# Fitting a nanobody to a shallow set of side chains

How do you hold on to a surface made of prolines, valines and aromatic rings, with positive charges alongside? Nonpolar groups reward a close fit, while charges need a partner or access to water. That is the problem at our site on the target, annotated as the N-methyl-D-aspartate receptor NMDAR2C subunit from Pseudomonadota, possibly one domain of it. No affinity experiments back what follows: structures and outcomes alike are computed.

Here is the target: MSIFEKSWARAWSGLGLQPDANLFEALMAAYAQPQRHYHGLQHLEECLGHFGQVRDLAEHPEEVEIALWFHDAVYDVRGASNERQSADWALRALLSCEASQPTQNRVEQLIMATRHDAAPVDGDERLLVDIDLSILGAAPERFAEYDGQIRAEYSWVPEPVYSMKRKEVLSSFLARPSIYSTPYFRGRFEAQARINLSAAIHP

And here is the starting nanobody: QVQLQESGGGLVQPGGSLRLSCAASGSINSNTIVGWYRQAPGKQREPVADSWTGGRLDYAEPVKGRFTISRDNAQNKVYLQMNSLKPEDTAVYYCWLFDEDKFDVSWGQGTQVTVSS

Folding the sequences together gives this model.
């Protein structure tokens, strides 16, 4: 079984829930959209892989895994509400198979934390946000690939504007006292992330 | 959304001048970045000149000293003054506008500039 099939089965079985039979293929199709250069199946696989190594740190590991599956399920580079729409999709799926209200609330909050517009407030949010940002601390070759993939997703933006806005975003991460919130990700990714970001800002 | 229409292109001899104009259907203001791109036959599109918030102007190396970008926010217009034209400047010229508040980009339809003897 693929990492996707194993992760999917483990997460739903662990909640004691059965999703609609078509949901897995619908999410796989969303991540396979041709305009998704970074935010596709490779990104999902990397997130699930990192979570597999830190699963025991999660308070609600099945909820974190579901949130990872949905966090980029809706992705439009021109859109203003991708995380909200992704969370809404997750809520509809959870409601349809009678997930508890606390589970629905926590999964919603986990997905919304990936907007990166507020500090994560609990341990599972911190873990999920660190997983989503793990790409910043990737090996230099993978970071360069990621950087080109983001450029391709924003191909409609003029180069002068893209370069300046990209520099602003990457500088905002580098300006933080710590990019990652958990000891695991700080220990393994922080130093390389700062190297990668510095090189990207000062090419 | 904001629509852009270029004008002022045409045929000119080497060493000549042209002034391109770009009319915007919406407001150009202090939060708007505007610029010009060009695409020669068989080549990739390339930036030519851009005008930033706060008055910064940037030019591509091949056009420095020959081209001047300007803007008239009151009339919602962007200009490109092209002097000392060379055959290498032959291209379709596109204006573009970036709205920082909406994170939105508009592109014009393009105007042909041909420099030949």
């Amino acid at each position: 079984m693929s990492i996707f099939e194993k992760s999917w089965a483990r997460a739903w079985s662990g909640l004691g829930l059965q999703p609609d039979a078509n949901l897995f293929e619908a999410l796989m199709a969303a991540y396979a959209q041709p305009q998704r250069h970074y935010h596709g199946l490779q990104h999902l696989e990397e997130c699930l892989g990192h979570f597999g190594q830190v699963r025991d740190l999660a308070e609600h590991p099945e909820e974190v895994e579901i949130a990872l599956w949905f966090h980029d399920a809706v992705y439009d580079v021109r859109g203003a509400s991708n995380e909200r729409q992704s969370a809404d999709w997750a809520l509809r799926a959870l409601l349809s198979c009678e997930a508890s209200q606390p589970t629905q609330n926590r999964v919603e909050q986990l997905i919304m934390a990936t907007r990166h517009d507020a500090a994560p407030v609990d341990g599972d949010e911190r873990l999920l946000v660190d997983i989503d940002l793990s790409i910043l601390g990737a090996a230099p070759e993978r970071f360069a690939e990621y950087d080109g993939q983001i450029r391709a997703e924003y191909s409609w933006v003029p180069e002068p504007v893209y370069s300046m806005k990209r520099k602003e975003v990457l500088s905002s991460f580098l300006a933080r006292p710590s990019i990652y919130s958990t000891p695991y990700f700080r220990g393994r990714f922080e130093a390389q992330a700062r190297i990668n970001l510095s090189a990207a800002i000062h090419p | 959304q904001v629509q852009l229409q270029e004008s002022g292109g045409g045929l000119v001899q080497p060493g000549g001048s042209l002034r391109l104009s770009c009319a915007a259907s919406g407001s150009i203001n202090s939060n708007t970045i505007v610029g010009w791109y060009r695409q020669a036959p068989g080549k990739q599109r390339e930036p030519v000149a851009d005008s930033w918030t706060g008055g910064r102007l940037d030019y591509a190396e091949p056009v420095k000293g020959r081209f001047t970008i300007s803007r008239d926010n009151a009339q919602n217009k962007v200009y490109l003054q092209m002097n000392s034209l060379k055959p290498e400047d032959t291209a379709v010229y596109y204006c573009w506008l970036f709205d920082e508040d909406k994170f939105d980009v508009s592109w014009g339809q393009g105007t042909q500039v041909t420099v030949s003897s």

Numbering runs sequentially along each chain, not by an antibody scheme. The target offers helical Y154, E159, P160, V161, M164 and K165, plus loop residues R78, W156, V157 and P158. The binder meets them mainly with CDR2, CDR3 and framework residues. We begin with this design as the running best.

## 1. D50E and F98A

Introduce D50E and F98A, and you get a steep decline in predicted binding. In CDR2, D50 rests on target P160; in CDR3, F98 covers target V161 and K165. The variant has no reliable pose. Alanine may leave a gap where the ring was, but the edits arrive together.

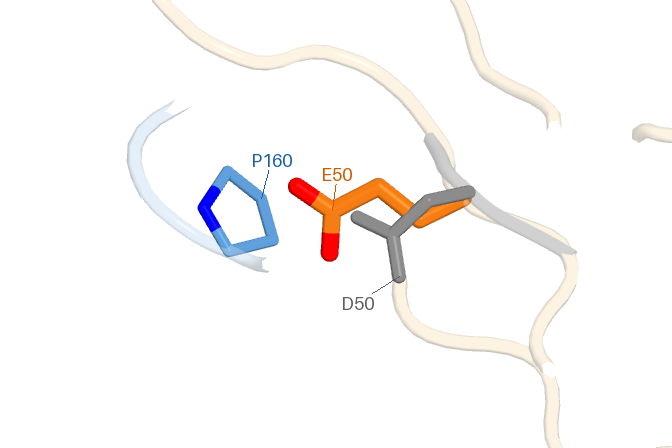
D50E near target P160, with the variant overlaid on the earlier pose; old side chains are gray, new ones orange and target residues blue. The close-ups each come from a single predicted structure, whose polar contacts are dashed; only those that persist from model to model count as bonds in the text.

## 2. D50I and R56E

D50I with R56E versus the running best: a large predicted advantage to the running best. Isoleucine looks reasonable beside target P160, and R56 in CDR2 has no lasting contact to lose. Yet the model cannot place this variant confidently, and the old contacts do not say why.

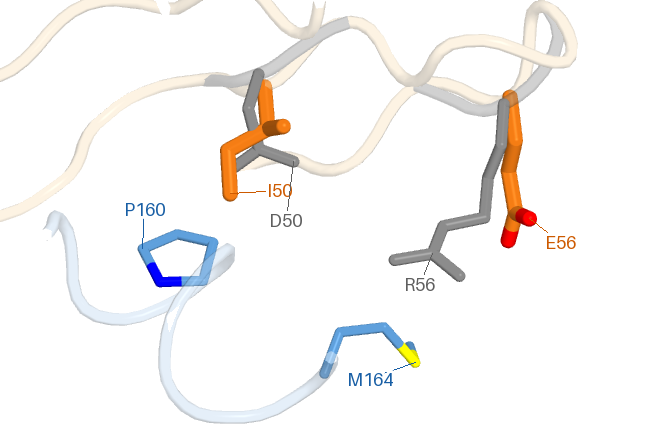
D50I and R56E overlaid on the earlier pose, near target P160 and M164.

## 3. D50F and F103W

With D50F and F103W, predicted affinity is badly compromised. Both edits add bulk, one against target P160, the other where CDR3 meets target Y154 and W156. No dependable pose emerges, so crowding is only a guess.

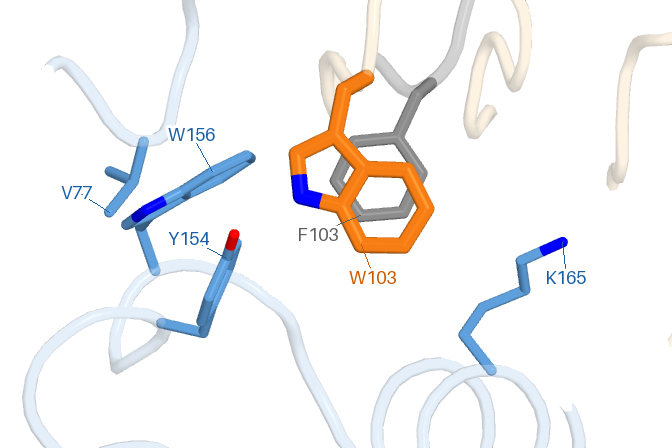
F103W with target V77, Y154, W156 and K165.

## 4. R56F and F98Y

Predicted binding for R56F with F98Y seems lower than for the running best. Position 56 still makes no stable contact. Y98 keeps target V161 but loses K165, and framework P47 comes off target P160. Perhaps the added hydroxyl sits awkwardly on this nonpolar patch.

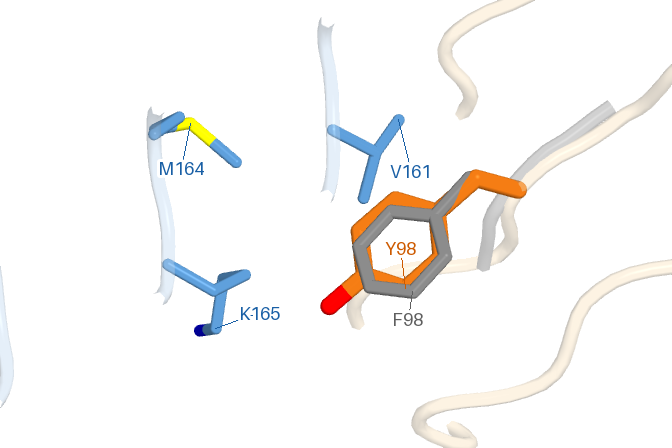
F98Y with target V161, M164 and K165.

## 5. D104G and V105I

Put D104G and V105I into CDR3, and modelled binding weakens sharply. D104 only grazes target R78, while V105 nestles against target W156, V157 and P158. The pose becomes uncertain. Glycine could loosen the loop, or isoleucine could overfill a snug space.

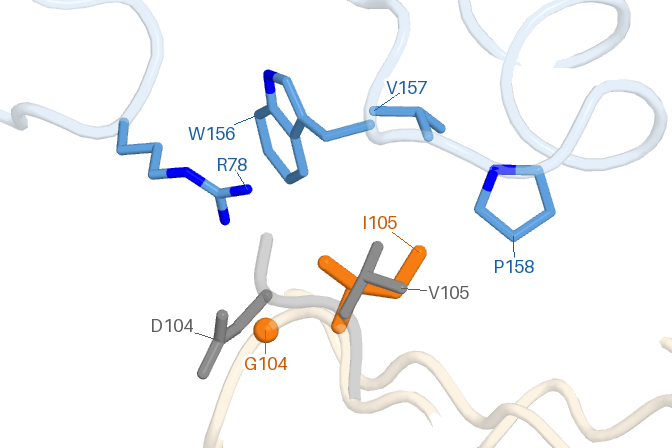
V105I and D104G overlaid on the earlier pose, with target R78, W156, V157 and P158.

## 6. W52F and R56Y

Now take W52F and R56Y, which greatly weaken predicted affinity. In CDR2, W52 spans target P160 and M164, while R56 holds nothing steadily. We get no trustworthy pose; possibly the smaller ring cannot cover that span.

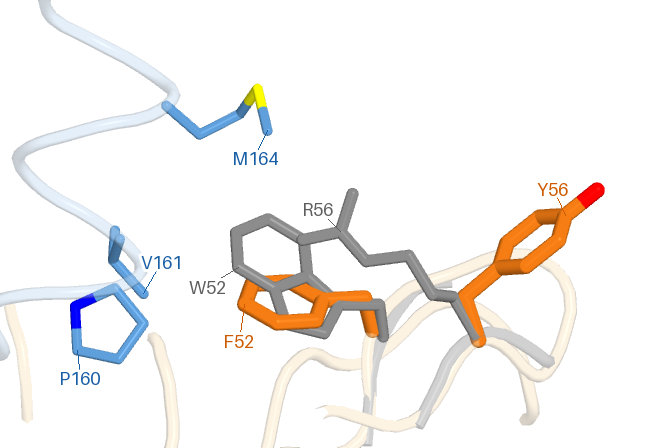
W52F and R56Y overlaid on the earlier pose, with target P160, V161 and M164.

## 7. D50E and F103W

Introduce D50E and F103W, and you get an improvement in predicted binding. E50 stays on target P160. W103 keeps target W156 and trades Y154 for K165, although framework W107 loses its hydrogen bond to the W156 backbone. An indole offers a broad face for lysine's long side chain, which may help.

We have seen each edit in a losing pair, so suspicion there shifts toward F98A and D50F. Both edits carry forward in the new running best.

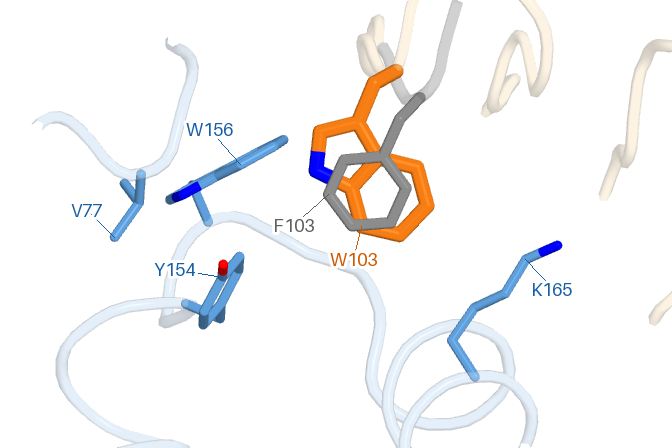
F103W beside target V77, Y154, W156 and K165.

## 8. W96F and W103R

W96F with W103R versus the running best: the running best wins by a wide predicted margin. CDR3 gives up two indoles, one on target P158 and V161, the other on W156 and K165. No convincing pose remains. Arginine may also be repelled by that lysine.

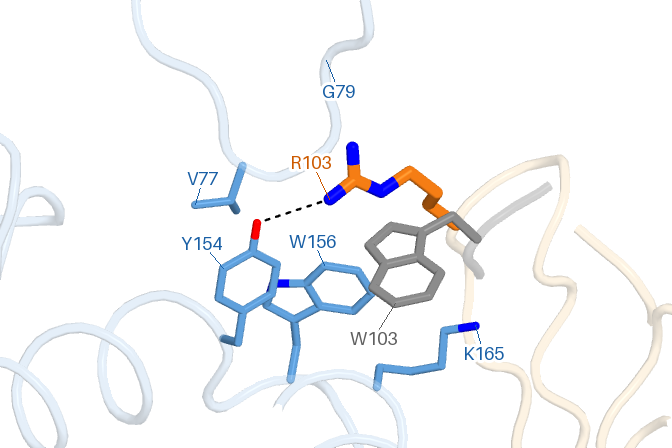
W103R with target V77, G79, Y154, W156 and K165.

## 9. I33F and E50A

For I33F and E50A, predicted affinity is compromised. In CDR1, F33 keeps target V161 and adds M164, while A50 still touches target P160. Binder F98 gains target W156 and V157, but framework Y37 slips off P160. Added contacts, then, guarantee nothing; losing glutamate's reach or polarity may outweigh them.

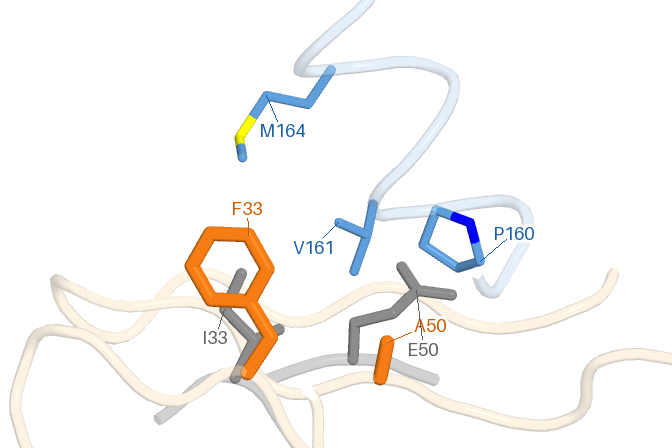
I33F and E50A with target P160, V161 and M164.

## 10. W52R and E100Q

Predicted binding for W52R with E100Q seems far lower than for the running best. One edit puts a charge against nonpolar target P160 and M164. The other removes the charge behind CDR3's salt bridge to target K165. Either could explain why the model finds no firm pose.

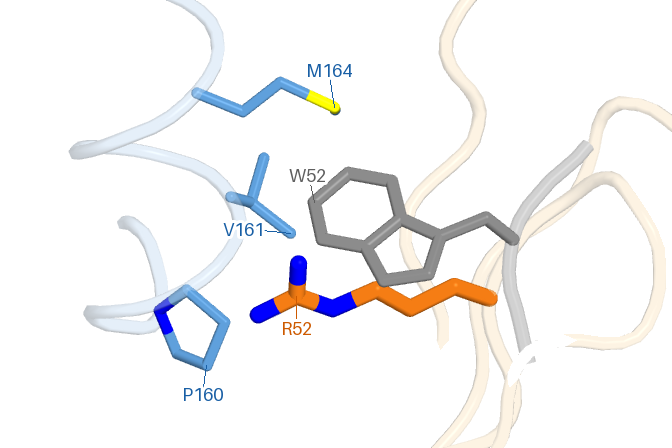
W52R with target P160, V161 and M164.

## 11. F98P and E100L

Put F98P and E100L into the binder, and modelled binding weakens greatly. The nanobody adopts a different pose. Where F98 touched target V161, P98 meets P160, V161 and M164. L100 lies on target V161, M164 and K165, but cannot form the salt bridge. Proline may reshape CDR3, and the new nonpolar contacts apparently fail to compensate.

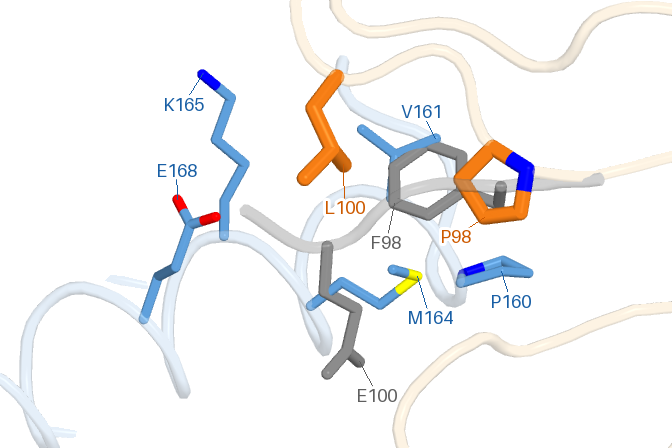
F98P and E100L, with the old binder overlaid on the new pose, near target P160, V161, M164, K165 and E168.

## 12. E50S and V105P

Next come E50S and V105P, which sharply weaken predicted affinity. Serine shortens the side chain on target P160, and proline constrains the backbone beside target W156 and P158. With no reliable pose, we cannot separate these possible costs.

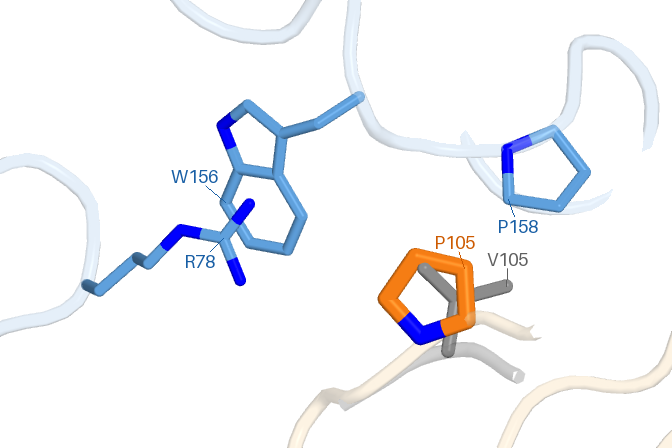
V105P with target R78, W156 and P158.

## 13. I33V and V105I

Introduce I33V and V105I, and you get a large decline in predicted binding. One carbon leaves the contact with target V161, and one joins the contact with target W156 and P158. Even this leaves the pose unresolved, suggesting a tight fit at one or both positions.

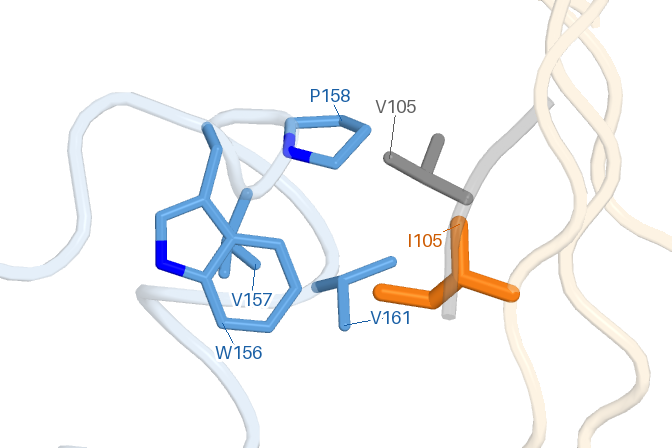
V105I with target W156, V157, P158 and V161.

## 14. R56Q and F98L

R56Q with F98L versus the running best: a large predicted advantage to the running best. R56 merely brushes target M164, whereas F98 sits on target V161. The variant cannot be placed with confidence. Leucine is hydrophobic too, so the flat ring itself may matter.

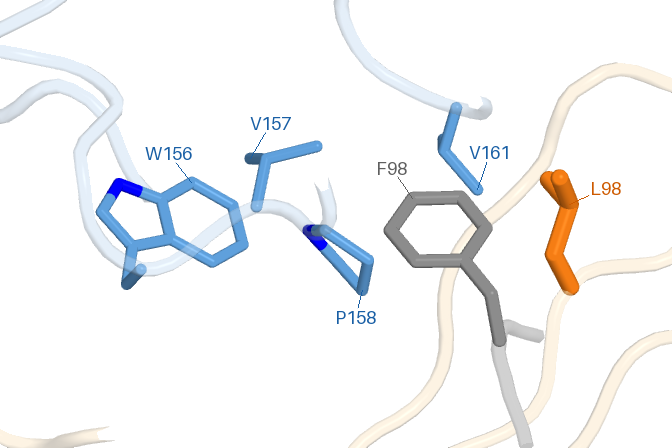
F98L with target W156, V157, P158 and V161.

## 15. R56S and K102S

With R56S and K102S, predicted affinity is greatly improved. S56 gives up a faint touch on target M164. In CDR3, S102 grazes target R78, where K102 had no regular partner. The gains lie elsewhere: binder F98 and W103 both reach target V157, and W103 makes a backbone hydrogen bond with target W156.

Removing two positive charges near a site bearing R78 and K165 may let CDR3 settle closer, though we cannot credit either edit alone. Both carry forward in the new running best.

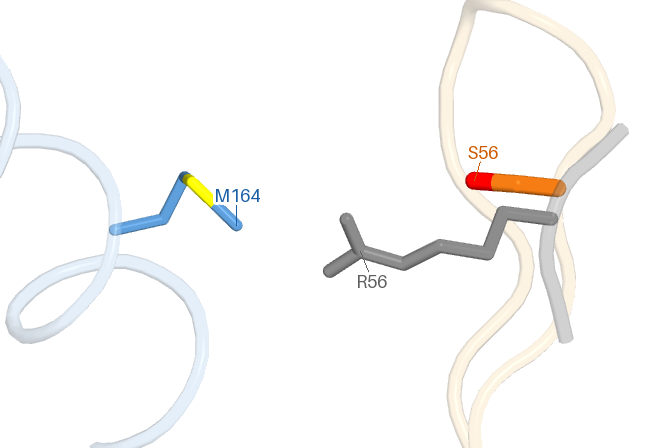
R56S near target M164.

## 16. F98V and D104I

Predicted binding for F98V with D104I seems much lower than for the running best. By now, F98 covers target V157 and V161, and D104 forms a salt bridge with target R78. Valine covers less and isoleucine has no charge; either might account for the uncertain pose.

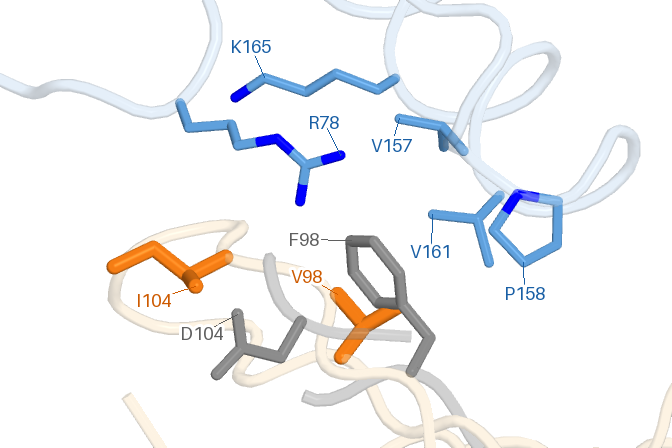
F98V and D104I with target R78, V157, P158, V161 and K165.

## 17. T53P and W103F

Put T53P and W103F into the binder, and modelled binding falls steeply, with no dependable pose. T53 makes no lasting contact, but proline could distort CDR2. W103 lies against target Y154, W156, V157 and K165, a spread that phenylalanine may be too small to match.

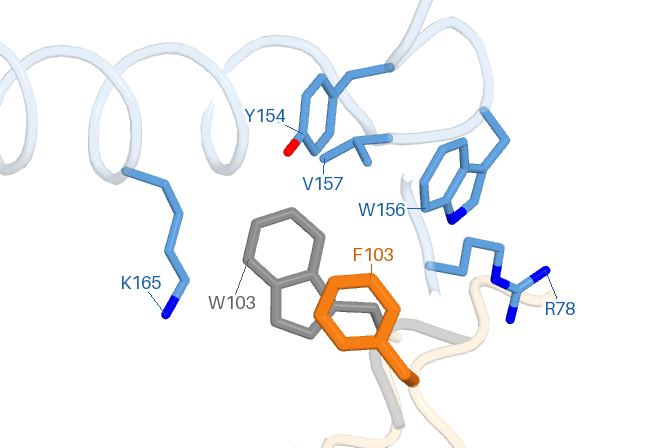
W103F overlaid on the earlier pose, with target R78, Y154, W156, V157 and K165.

## 18. I33T and V105I

Consider I33T and V105I, which greatly weaken predicted affinity. Threonine brings a hydroxyl to nonpolar target V161, and isoleucine again adds bulk at target W156 and P158. No firm pose results. V105I has now lost with three different partners, which implicates it without isolating it.

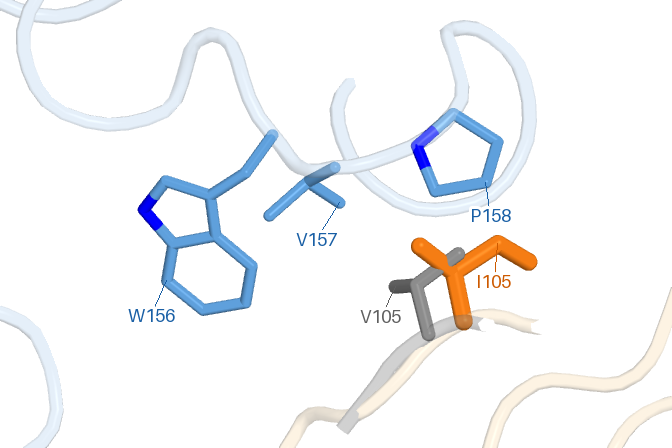
V105I with target W156, V157 and P158.

## What this target wants

The best design overall is variant 15, carrying D50E, R56S, K102S and F103W. It is predicted to bind far better than the start, with a confidently modelled interface.

Here is its sequence: QVQLQESGGGLVQPGGSLRLSCAASGSINSNTIVGWYRQAPGKQREPVAESWTGGSLDYAEPVKGRFTISRDNAQNKVYLQMNSLKPEDTAVYYCWLFDEDSWDVSWGQGTQVTVSS

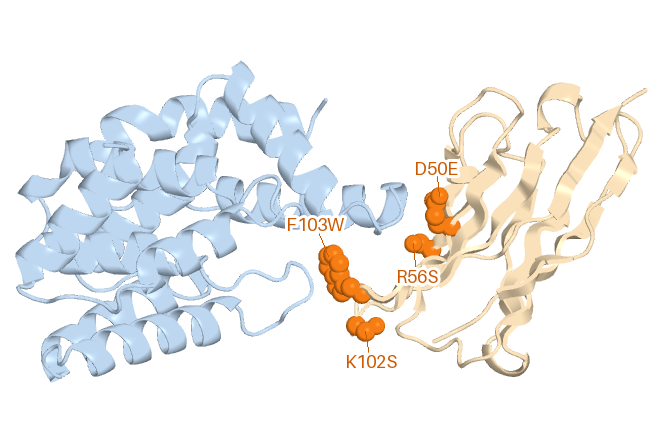
The final complex, with the target pale blue, the binder pale orange and side chains that differ from the start as orange spheres.

The predictions favor an aromatic core: binder W52 on target P160, V161 and M164, W96 on P158 and V161, F98 on V157 and V161, and W103 between Y154, W156, V157 and K165. Around it, they favor closely fitted binder I33 on target V161 and V105 on W156 and P158. Binder Y37, P47 and E50 gather on target P160, with Y37 also hydrogen bonding to the target's E159 backbone.

At the rim, they favor acids, binder E100 for target K165 and D104 for target R78, along with small, neutral serines at binder positions 56 and 102.

Remember that every edit came in a pair, so individual blame is inferred. Still, the predictions argue against shrinking the core rings or replacing them with positive charges, removing the salt bridges, enlarging V105, or putting proline into the binding loops.